# Edits to an antibody Fv against toxin CcdB

Target, toxin CcdB: MARFDVFLGSGNAPYLLDVQANELSDLNTRVVVPLIPVSEAPKPAQALNPIFKVDGAQCVMVTQYLAAIPAKTLKKATCSLADRRDEITAALDLLFFGF

Starting Fv, numbered sequentially along each chain: VH: EVKLEESGGGLVQPGGSMKLSCAASGFTFSDYYMNWVRQSPEKGLEWVAEILDKYYENAIYYAESVKERFTILRDDSKSSVYLQMNSLRAEDTGIYYCSRLQNTPSRGFGFGMDVWGAGTTVTVSS VL: DIQMTQSPTSLSASVGETVTITCRTSENVYSQFTWYQQKQGKSPQVLVYNAKNLADGVPSRFSGSGSGTQYSLKINSLQPEDFGTYYCQHLYGFPSTFGGGTKLEIK

Predicted starting complex, target first:
């Protein structure tokens, strides 16, 4: 698994975006952010909550819902958002540093 | 100078239709989510519908009480939002406001609807 | 849908008194929460956003507090211009519902 891989989630978070640095892959947890279809997501803010197409659906990265989960629960990635890394890291920076 | 102006209200019979318009000026309309909120003595303020901006594909949300009867639309080229109301009922009577909303990182996500129009009155009566 | 319970529905008070208006939400709204003031015949105006931040031009005698499912608006030393109707609203997802309102009247 690699940073910016997208995994299947469950319930209200059908997809999980891996945002943990690859240098920390030996930890037994991964920090993930849910990707939620735009019709079901909390009211978004453009810089904090970028939108991505996942399996044909437009999904919002709900950055403020990030969580650490057991690494073993992440199975095979369905896709990668590494080509959009600048938007993802900007959203995380906004959450943690306000800019 | 930031301004919203509603129009199109009036008297209509139950089961009838009416279209409200809201013209915006003095701000970059396409950056804002737009809302319709109505007010009656019985219920106070009641959120009706919201349409997001183009970035979020103009995603649309309705209150359950108006779902499938009302349609919100926006036209960014005219800086306008509309509310098409069909199958009107007595309980739809009230003052209809349009309002704008924008989440910004610097102000957080509970900034609220900072600009409202003066409202247009809809009366559903036989 | 997140239910909003605003109390009291009406409140009589004298100039100079301190009053508190409350809203309870059925779920955590994470301080995505706004208080509005509406004067007779006017449209609503934002008073407090993000639960605790005063909007520009709002006097410091207004204050918001709370988190999670309970939020309060406090008005210290009421002035004649403070009488009107107050509404709370959550902005956490959809629908973004309002409380039922509190009519603040001069005693």
């Amino acid at each position: 698994m690699a940073r910016f891989d997208v995994f299947l989630g469950s319930g209200n978070a059908p997809y999980l975006l891996d945002v943990q640095a690859n240098e920390l892959s030996d930890l037994n947890t991964r920090v993930v952010v849910p990707l939620i279809p735009v019709s079901e997501a909390p009211k978004p803010a453009q810089a904090l909550n970028p939108i991505f197409k996942v399996d044909g659906a437009q999904c919002v990265m709900v950055t403020q819902y990030l969580a650490a989960i057991p690494a073993k629960t992440l199975k095979k990635a369905t896709c990668s958002l590494a080509d959009r890394r600048d938007e993802i890291t900007a959203a995380l920076d906004l959450l943690f540093f306000g800019f | 100078e930031v301004k919203l102006e509603e129009s199109g209200g009036g008297l209509v019979q139950p089961g009838g239709s009416m279209k409200l318009s809201c013209a915006a000026s003095g701000f970059t309309f396409s950056d804002y989510y737009m809302n319709w909120v109505r007010q009656s003595p019985e219920k106070g303020l009641e959120w009706v519908a919201e349409i997001l901006d183009k970035y979020y594909e103009n995603a649309i949300y309705y209150a359950e009480s108006v779902k499938e009867r009302f349609t919100i639309l926006r036209d960014d080229s005219k800086s306008s939002v509309y509310l098409q109301m069909n199958s009107l009922r007595a309980e739809d009577t009230g003052i209809y406001y349009c309002s704008r909303l924008q989440n910004t990182p610097s102000r957080g996500f509970g900034f609220g609807m900072d600009v409202w129009g003066a409202g247009t009155t809809v009366t559903v009566s036989s | 849908d997140i239910q909003m319970t605003q109390s009291p529905t009406s409140l009589s008070a004298s100039v100079g008194e301190t009053v508190t208006i409350t809203c309870r939400t059925s779920e955590n709204v994470y301080s995505q929460f706004t208080w509005y003031q509406q004067k007779q015949g006017k449209s609503p105006q934002v008073l407090v956003y993000n639960a605790k931040n005063l909007a520009d031009g709002v006097p410091s005698r207004f204050s918001g507090s709370g988190s999670g499912t309970q939020y309060s608006l406090k008005i210290n030393s009421l002035q004649p211009e403070d009488f009107g109707t107050y509404y709370c609203q959550h902005l956490y997802g959809f629908p973004s519902t309002f409380g039922g309102g509190t009519k603040l009247e001069i005693k």

All structures, and every gain, loss or retention of binding, were computed rather than measured.

## 1. VH N103→D

At first pass, VH N103→D seemed to hurt predicted binding. In CDR-H3, the asparagine had hydrogen-bonded to the target's P44 backbone and rested against A45. Aspartate exchanged these contacts for a backbone-to-backbone hydrogen bond with target Q46, apparently a poor trade.

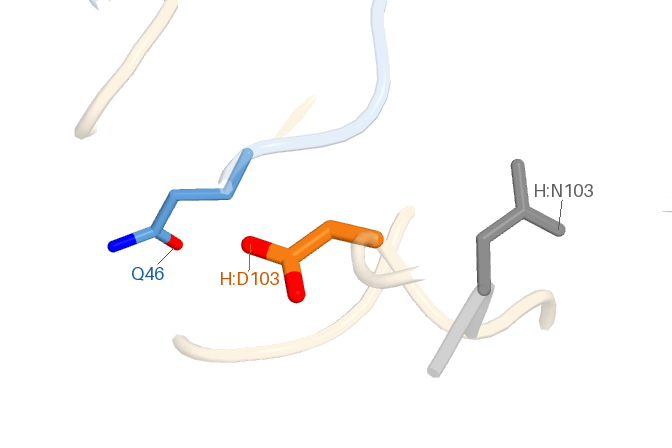
VH N103→D near target Q46, with the old binder overlaid on the new pose (old side chain gray, new orange, target blue). Only one of the repeated predictions is pictured each time, with dashes for its possible hydrogen bonds; the text follows the consensus of the predictions, so the two can differ.

## 2. VH Y56→R and E57→R

Per the model, VH Y56→R with E57→R probably lowered affinity greatly. In CDR-H2, the tyrosine had lain against target V38, P44 and Q46 and hydrogen-bonded to that loop's backbone, while the glutamate bonded to target Q58. Neither arginine could be placed reliably, leaving their contacts unknown.

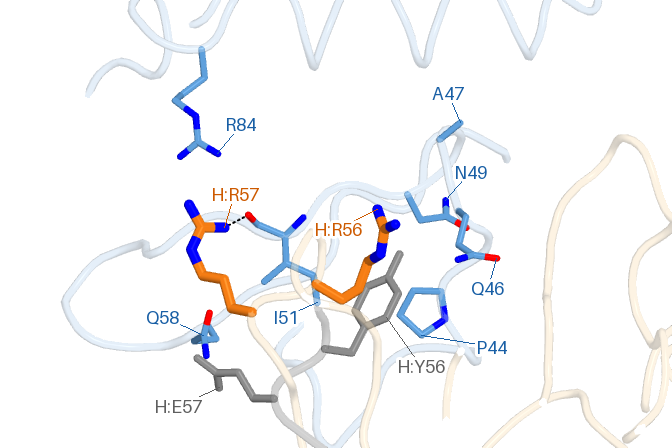
VH Y56→R and E57→R with target residues including P44, Q46, N49 and Q58.

## 3. VH D53→N

With VH D53→N, binding was expected to improve, and this variant became the working design. Both CDR-H2 side chains only grazed target Q46, and VH Y56 lost its hydrogen bond to the target's A45 backbone. The edit removed a negative charge, but the contacts did not explain the gain.

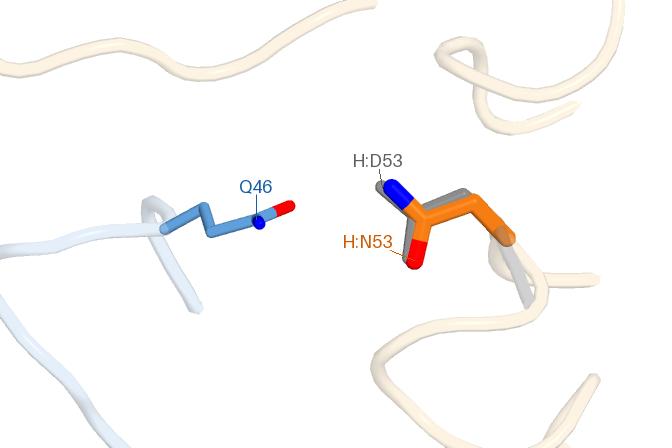
VH D53→N beside target Q46.

## 4. VH K54→E

For VH K54→E, the computed verdict was roughly neutral, and lysine was retained. Neither residue at this CDR-H2 position engaged the target steadily, which may explain why charge reversal was tolerated.

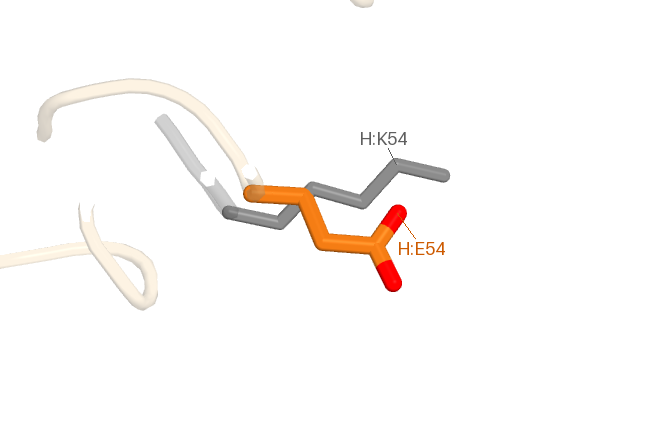
VH K54→E, with no target residue close enough to draw.

## 5. VH Y56→L and VL F94→H

The modelled grip of the VH Y56→L, VL F94→H variant loosened sharply. Leucine still met target P44 and I51 but, lacking a hydroxyl, lost the hydrogen bonds to the Q46 and N49 backbone. Neighbouring VH Y55 and E57 also lost contacts. In CDR-L3, histidine stayed against target K43 and added a hydrogen bond, so the tyrosine's loss seemed the likelier cause, although it was not isolated.

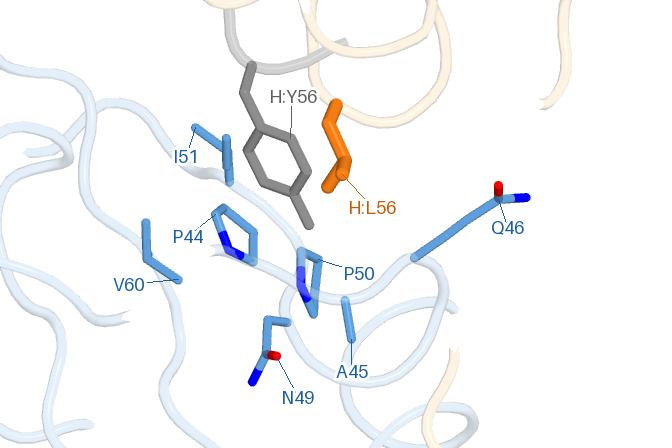
VH Y56→L among target residues including P44, Q46, N49 and I51.

## 6. VL Y92→W

VL Y92→W underperformed the working design in predicted binding. The CDR-L3 tyrosine had both touched and hydrogen-bonded to target Y65, whereas tryptophan lay against target P42. Small contact gains by VH Y56 and F109 apparently did not compensate.

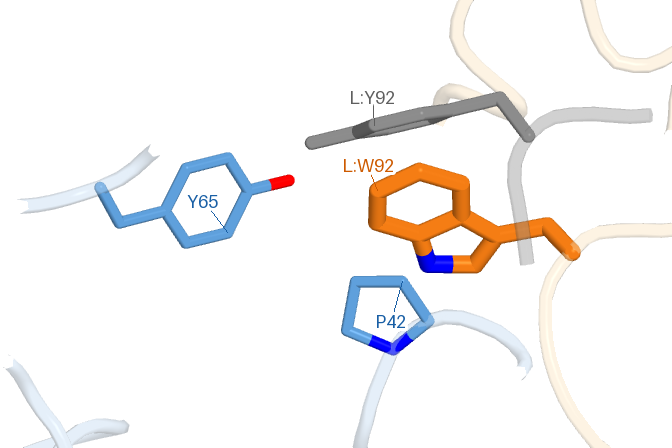
VL Y92→W with target P42 and Y65.

## 7. VH Y55→K and E57→A

VH Y55→K with E57→A appeared to hurt computed binding. The tyrosine had covered target Q46, P50 and I51 and hydrogen-bonded to the I51 backbone; lysine merely brushed Q46 and I51. Alanine gave up the bond to target Q58. A flexible, charged side chain probably suited the proline and isoleucine surface poorly, though either edit could have contributed.

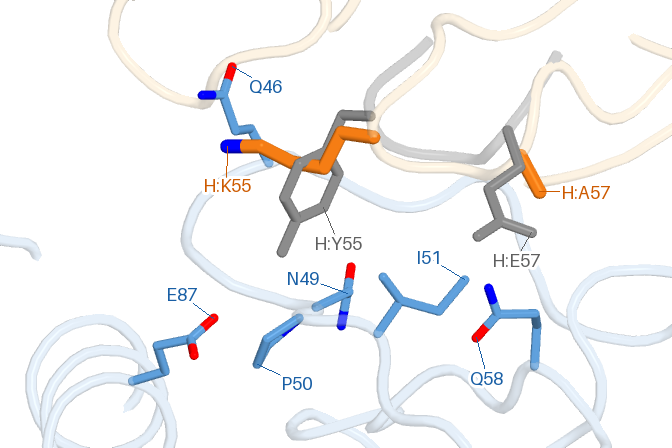
VH Y55→K and E57→A with target residues including Q46, P50, I51 and Q58.

## 8. VH P105→L and VL F94→N

According to the model, VH P105→L with VL F94→N probably raised affinity, and both edits entered the working design. The CDR-H3 proline had touched target L94, while leucine settled against target A45, a plausible nonpolar match. Asparagine made less contact with target K43 than phenylalanine had, and VL S96 lost its hydrogen bond to that lysine. Neither edit could be credited alone.

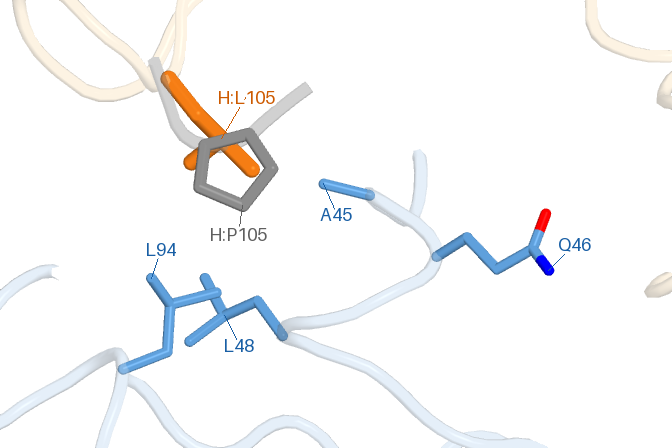
VH P105→L with target A45, Q46, L48 and L94.

## 9. VL Q32→K

With VL Q32→K, binding was expected to be compromised. This CDR-L1 position had no lasting target contact before or after, although VH Y33 lost its contact with target K43. Any effect was presumably indirect, and the contacts left its cause unclear.

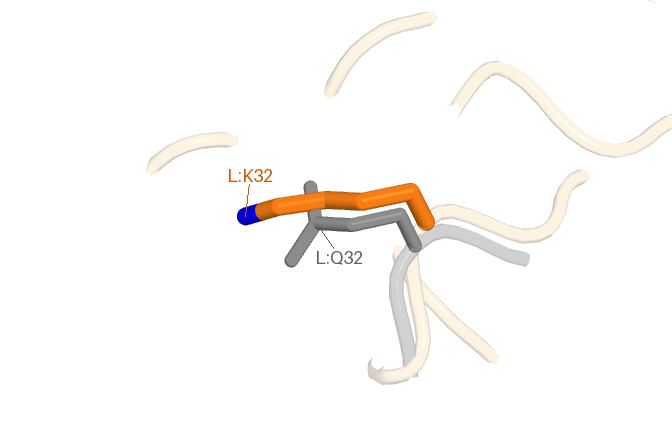
VL Q32→K, with no target residue near enough to show.

## 10. VH Y33→W and F111→T

For VH Y33→W with F111→T, the predicted verdict was strongly unfavorable. In CDR-H1, tryptophan touched target K43, P44 and Q46 but lacked tyrosine's hydrogen bond to the P44 backbone. In CDR-H3, threonine lost phenylalanine's contacts with target K43 and A45. The pose shifted, and VH N53, E57 and Y61 lost hydrogen bonds, suggesting that the new pair fitted the target loop poorly.

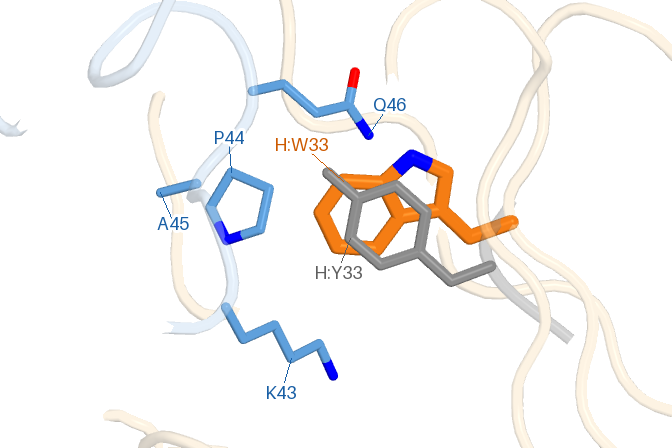
VH Y33→W with target K43, P44, A45 and Q46.

## 11. VH F109→H and F111→P

The computed grip of the VH F109→H, F111→P variant loosened. The phenylalanines had together covered target K43, A45 and L48, and neither replacement kept a stable contact. New interactions from VL Y92 and S96 apparently could not offset the lost hydrophobic packing.

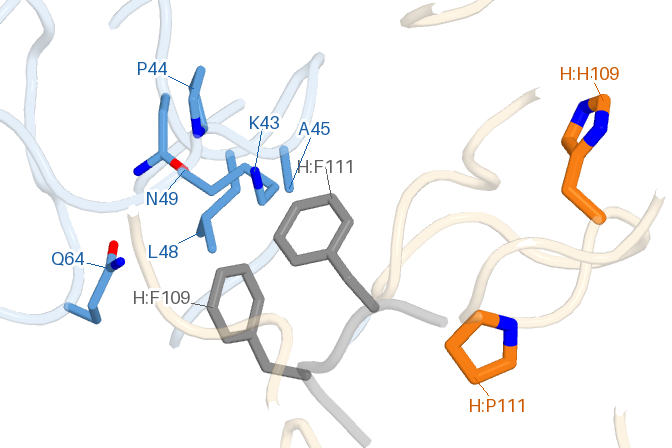
VH F109→H and F111→P with target residues including K43, A45 and L48.

## 12. VH N58→Y and N103→D

VH N58→Y with N103→D roughly matched the working design in predicted binding and was not carried forward. VH position 58, in CDR-H2, made no steady contact either way. Aspartate rested against target A45, which VH N103 by now only skimmed. Unlike in trial 1, there was no hydrogen bond to target P44 to lose, which may explain the milder result.

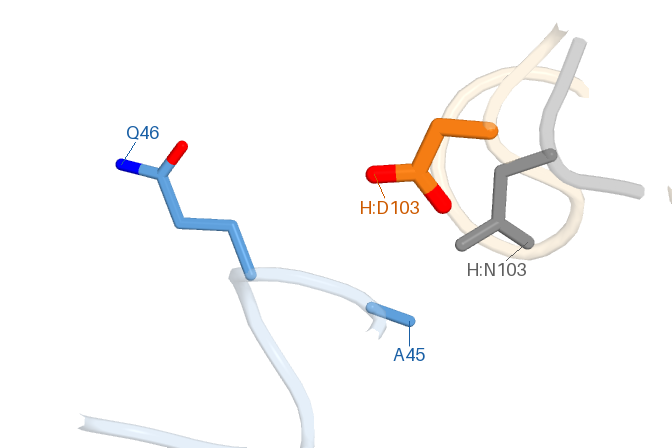
VH N103→D with target A45 and Q46.

## 13. VH Y33→G and F111→I

VH Y33→G with F111→I seemed to hurt modelled binding severely. Neither replacement maintained the aromatic residues' hold on target K43, P44 and A45. The pose shifted, separating VH L52 from target P44 and VH Y55 from target I51, despite new contacts elsewhere. As in trial 10, one or both rings probably helped seat the loop.

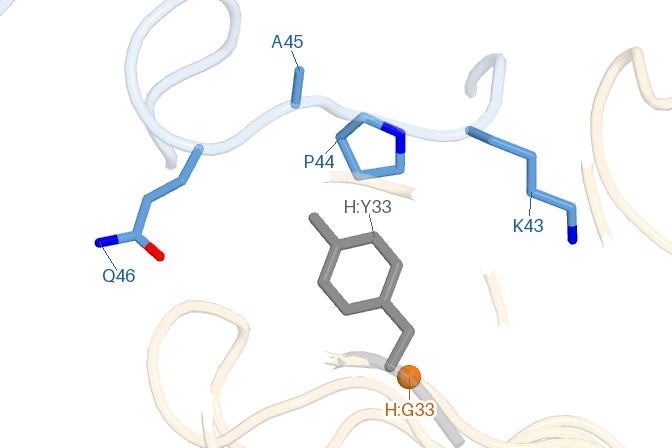
VH Y33→G with target K43, P44, A45 and Q46.

## 14. VH E57→G and VL G93→K

Per the model, VH E57→G with VL G93→K probably boosted affinity, and both edits joined the working design. Glycine gave up the glutamate's contacts with target Q58. The CDR-L3 lysine lightly touched target A41, P42 and K43, where its predecessor had brushed only K43. Adjacent VL Y92 gained contact with target P42 and a backbone-to-backbone hydrogen bond with K43, so the pair may have seated CDR-L3 better.

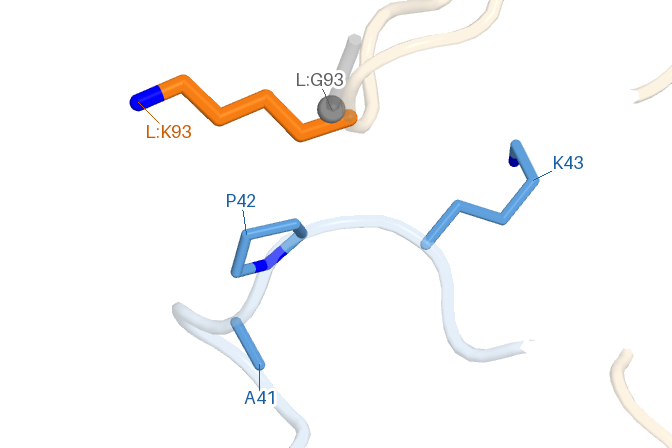
VL G93→K with target A41, P42 and K43.

## 15. VH N103→L and VL K93→G

With VH N103→L and VL K93→G, binding was expected to suffer. Leucine lay against target K43 and A45, where asparagine had only grazed A45 and Q46, but VH L105 lost its own contact with A45. Glycine gave up the light contacts with target A41 and P42. Competition between the leucines, loss of the lysine, or both may have been responsible.

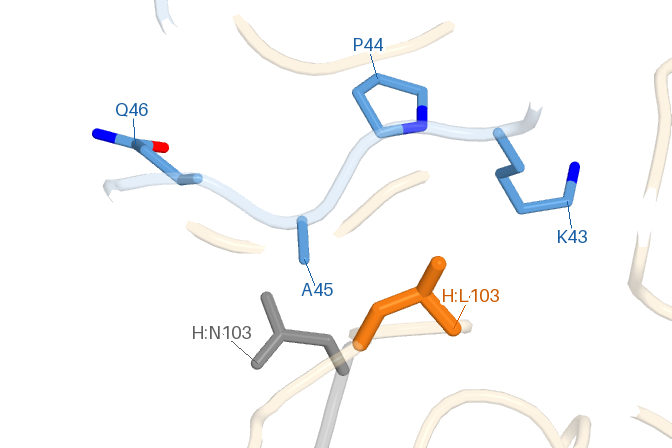
VH N103→L with target K43, P44, A45 and Q46.

## Final design and the preferences of CcdB

The best design, from trial 14, carried VH D53→N, E57→G and P105→L with VL G93→K and F94→N. Its predicted binding was far better than that of the starting Fv, and its interface was modelled with confidence.

Final sequence: VH: EVKLEESGGGLVQPGGSMKLSCAASGFTFSDYYMNWVRQSPEKGLEWVAEILNKYYGNAIYYAESVKERFTILRDDSKSSVYLQMNSLRAEDTGIYYCSRLQNTLSRGFGFGMDVWGAGTTVTVSS VL: DIQMTQSPTSLSASVGETVTITCRTSENVYSQFTWYQQKQGKSPQVLVYNAKNLADGVPSRFSGSGSGTQYSLKINSLQPEDFGTYYCQHLYKNPSTFGGGTKLEIK

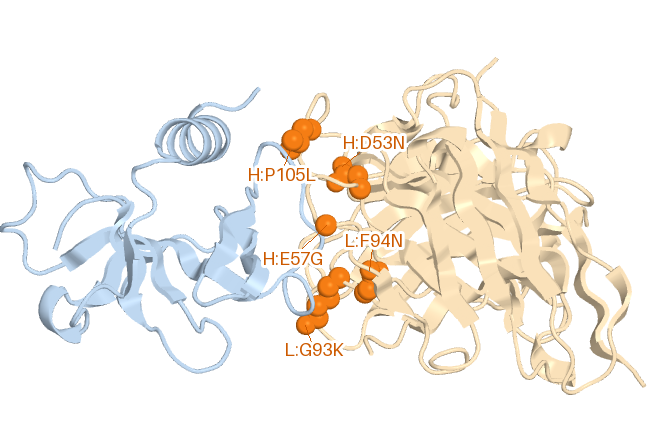
The final complex, with the target pale blue, the binder pale orange and side chains that differ from the start as orange spheres.

The predictions favored a binder that enclosed the CcdB segment from P42 to I51. Target K43 was met by an acid, VH E50, and a hydrogen-bonding partner, VL N94, while nonpolar VH L101, VH F111 and VL L91 lay against it. Hydrophobic side chains also suited target P44, A45 and L48, which were covered by VH L52, L105, F109 and F111.

Tyrosines were favored where a ring and hydrogen bonding could work together. VH Y33, Y55, Y56 and Y61 all bonded to the target backbone, and VL Y92 also bonded to target Y65. At VH position 53, neutral asparagine was preferred to aspartate and ultimately bonded to target Q46. Contact with target Q58 was dispensable, at least alongside VL K93.

The predictions disfavored variants that put charged or aliphatic residues in place of the CDR-H2 tyrosines, enlarged VH Y33 or VL Y92 to tryptophan, or removed the rings at VH positions 33, 109 and 111. Most of that evidence came from paired edits, so it supported preserving these aromatic residues as a group more firmly than any one alone.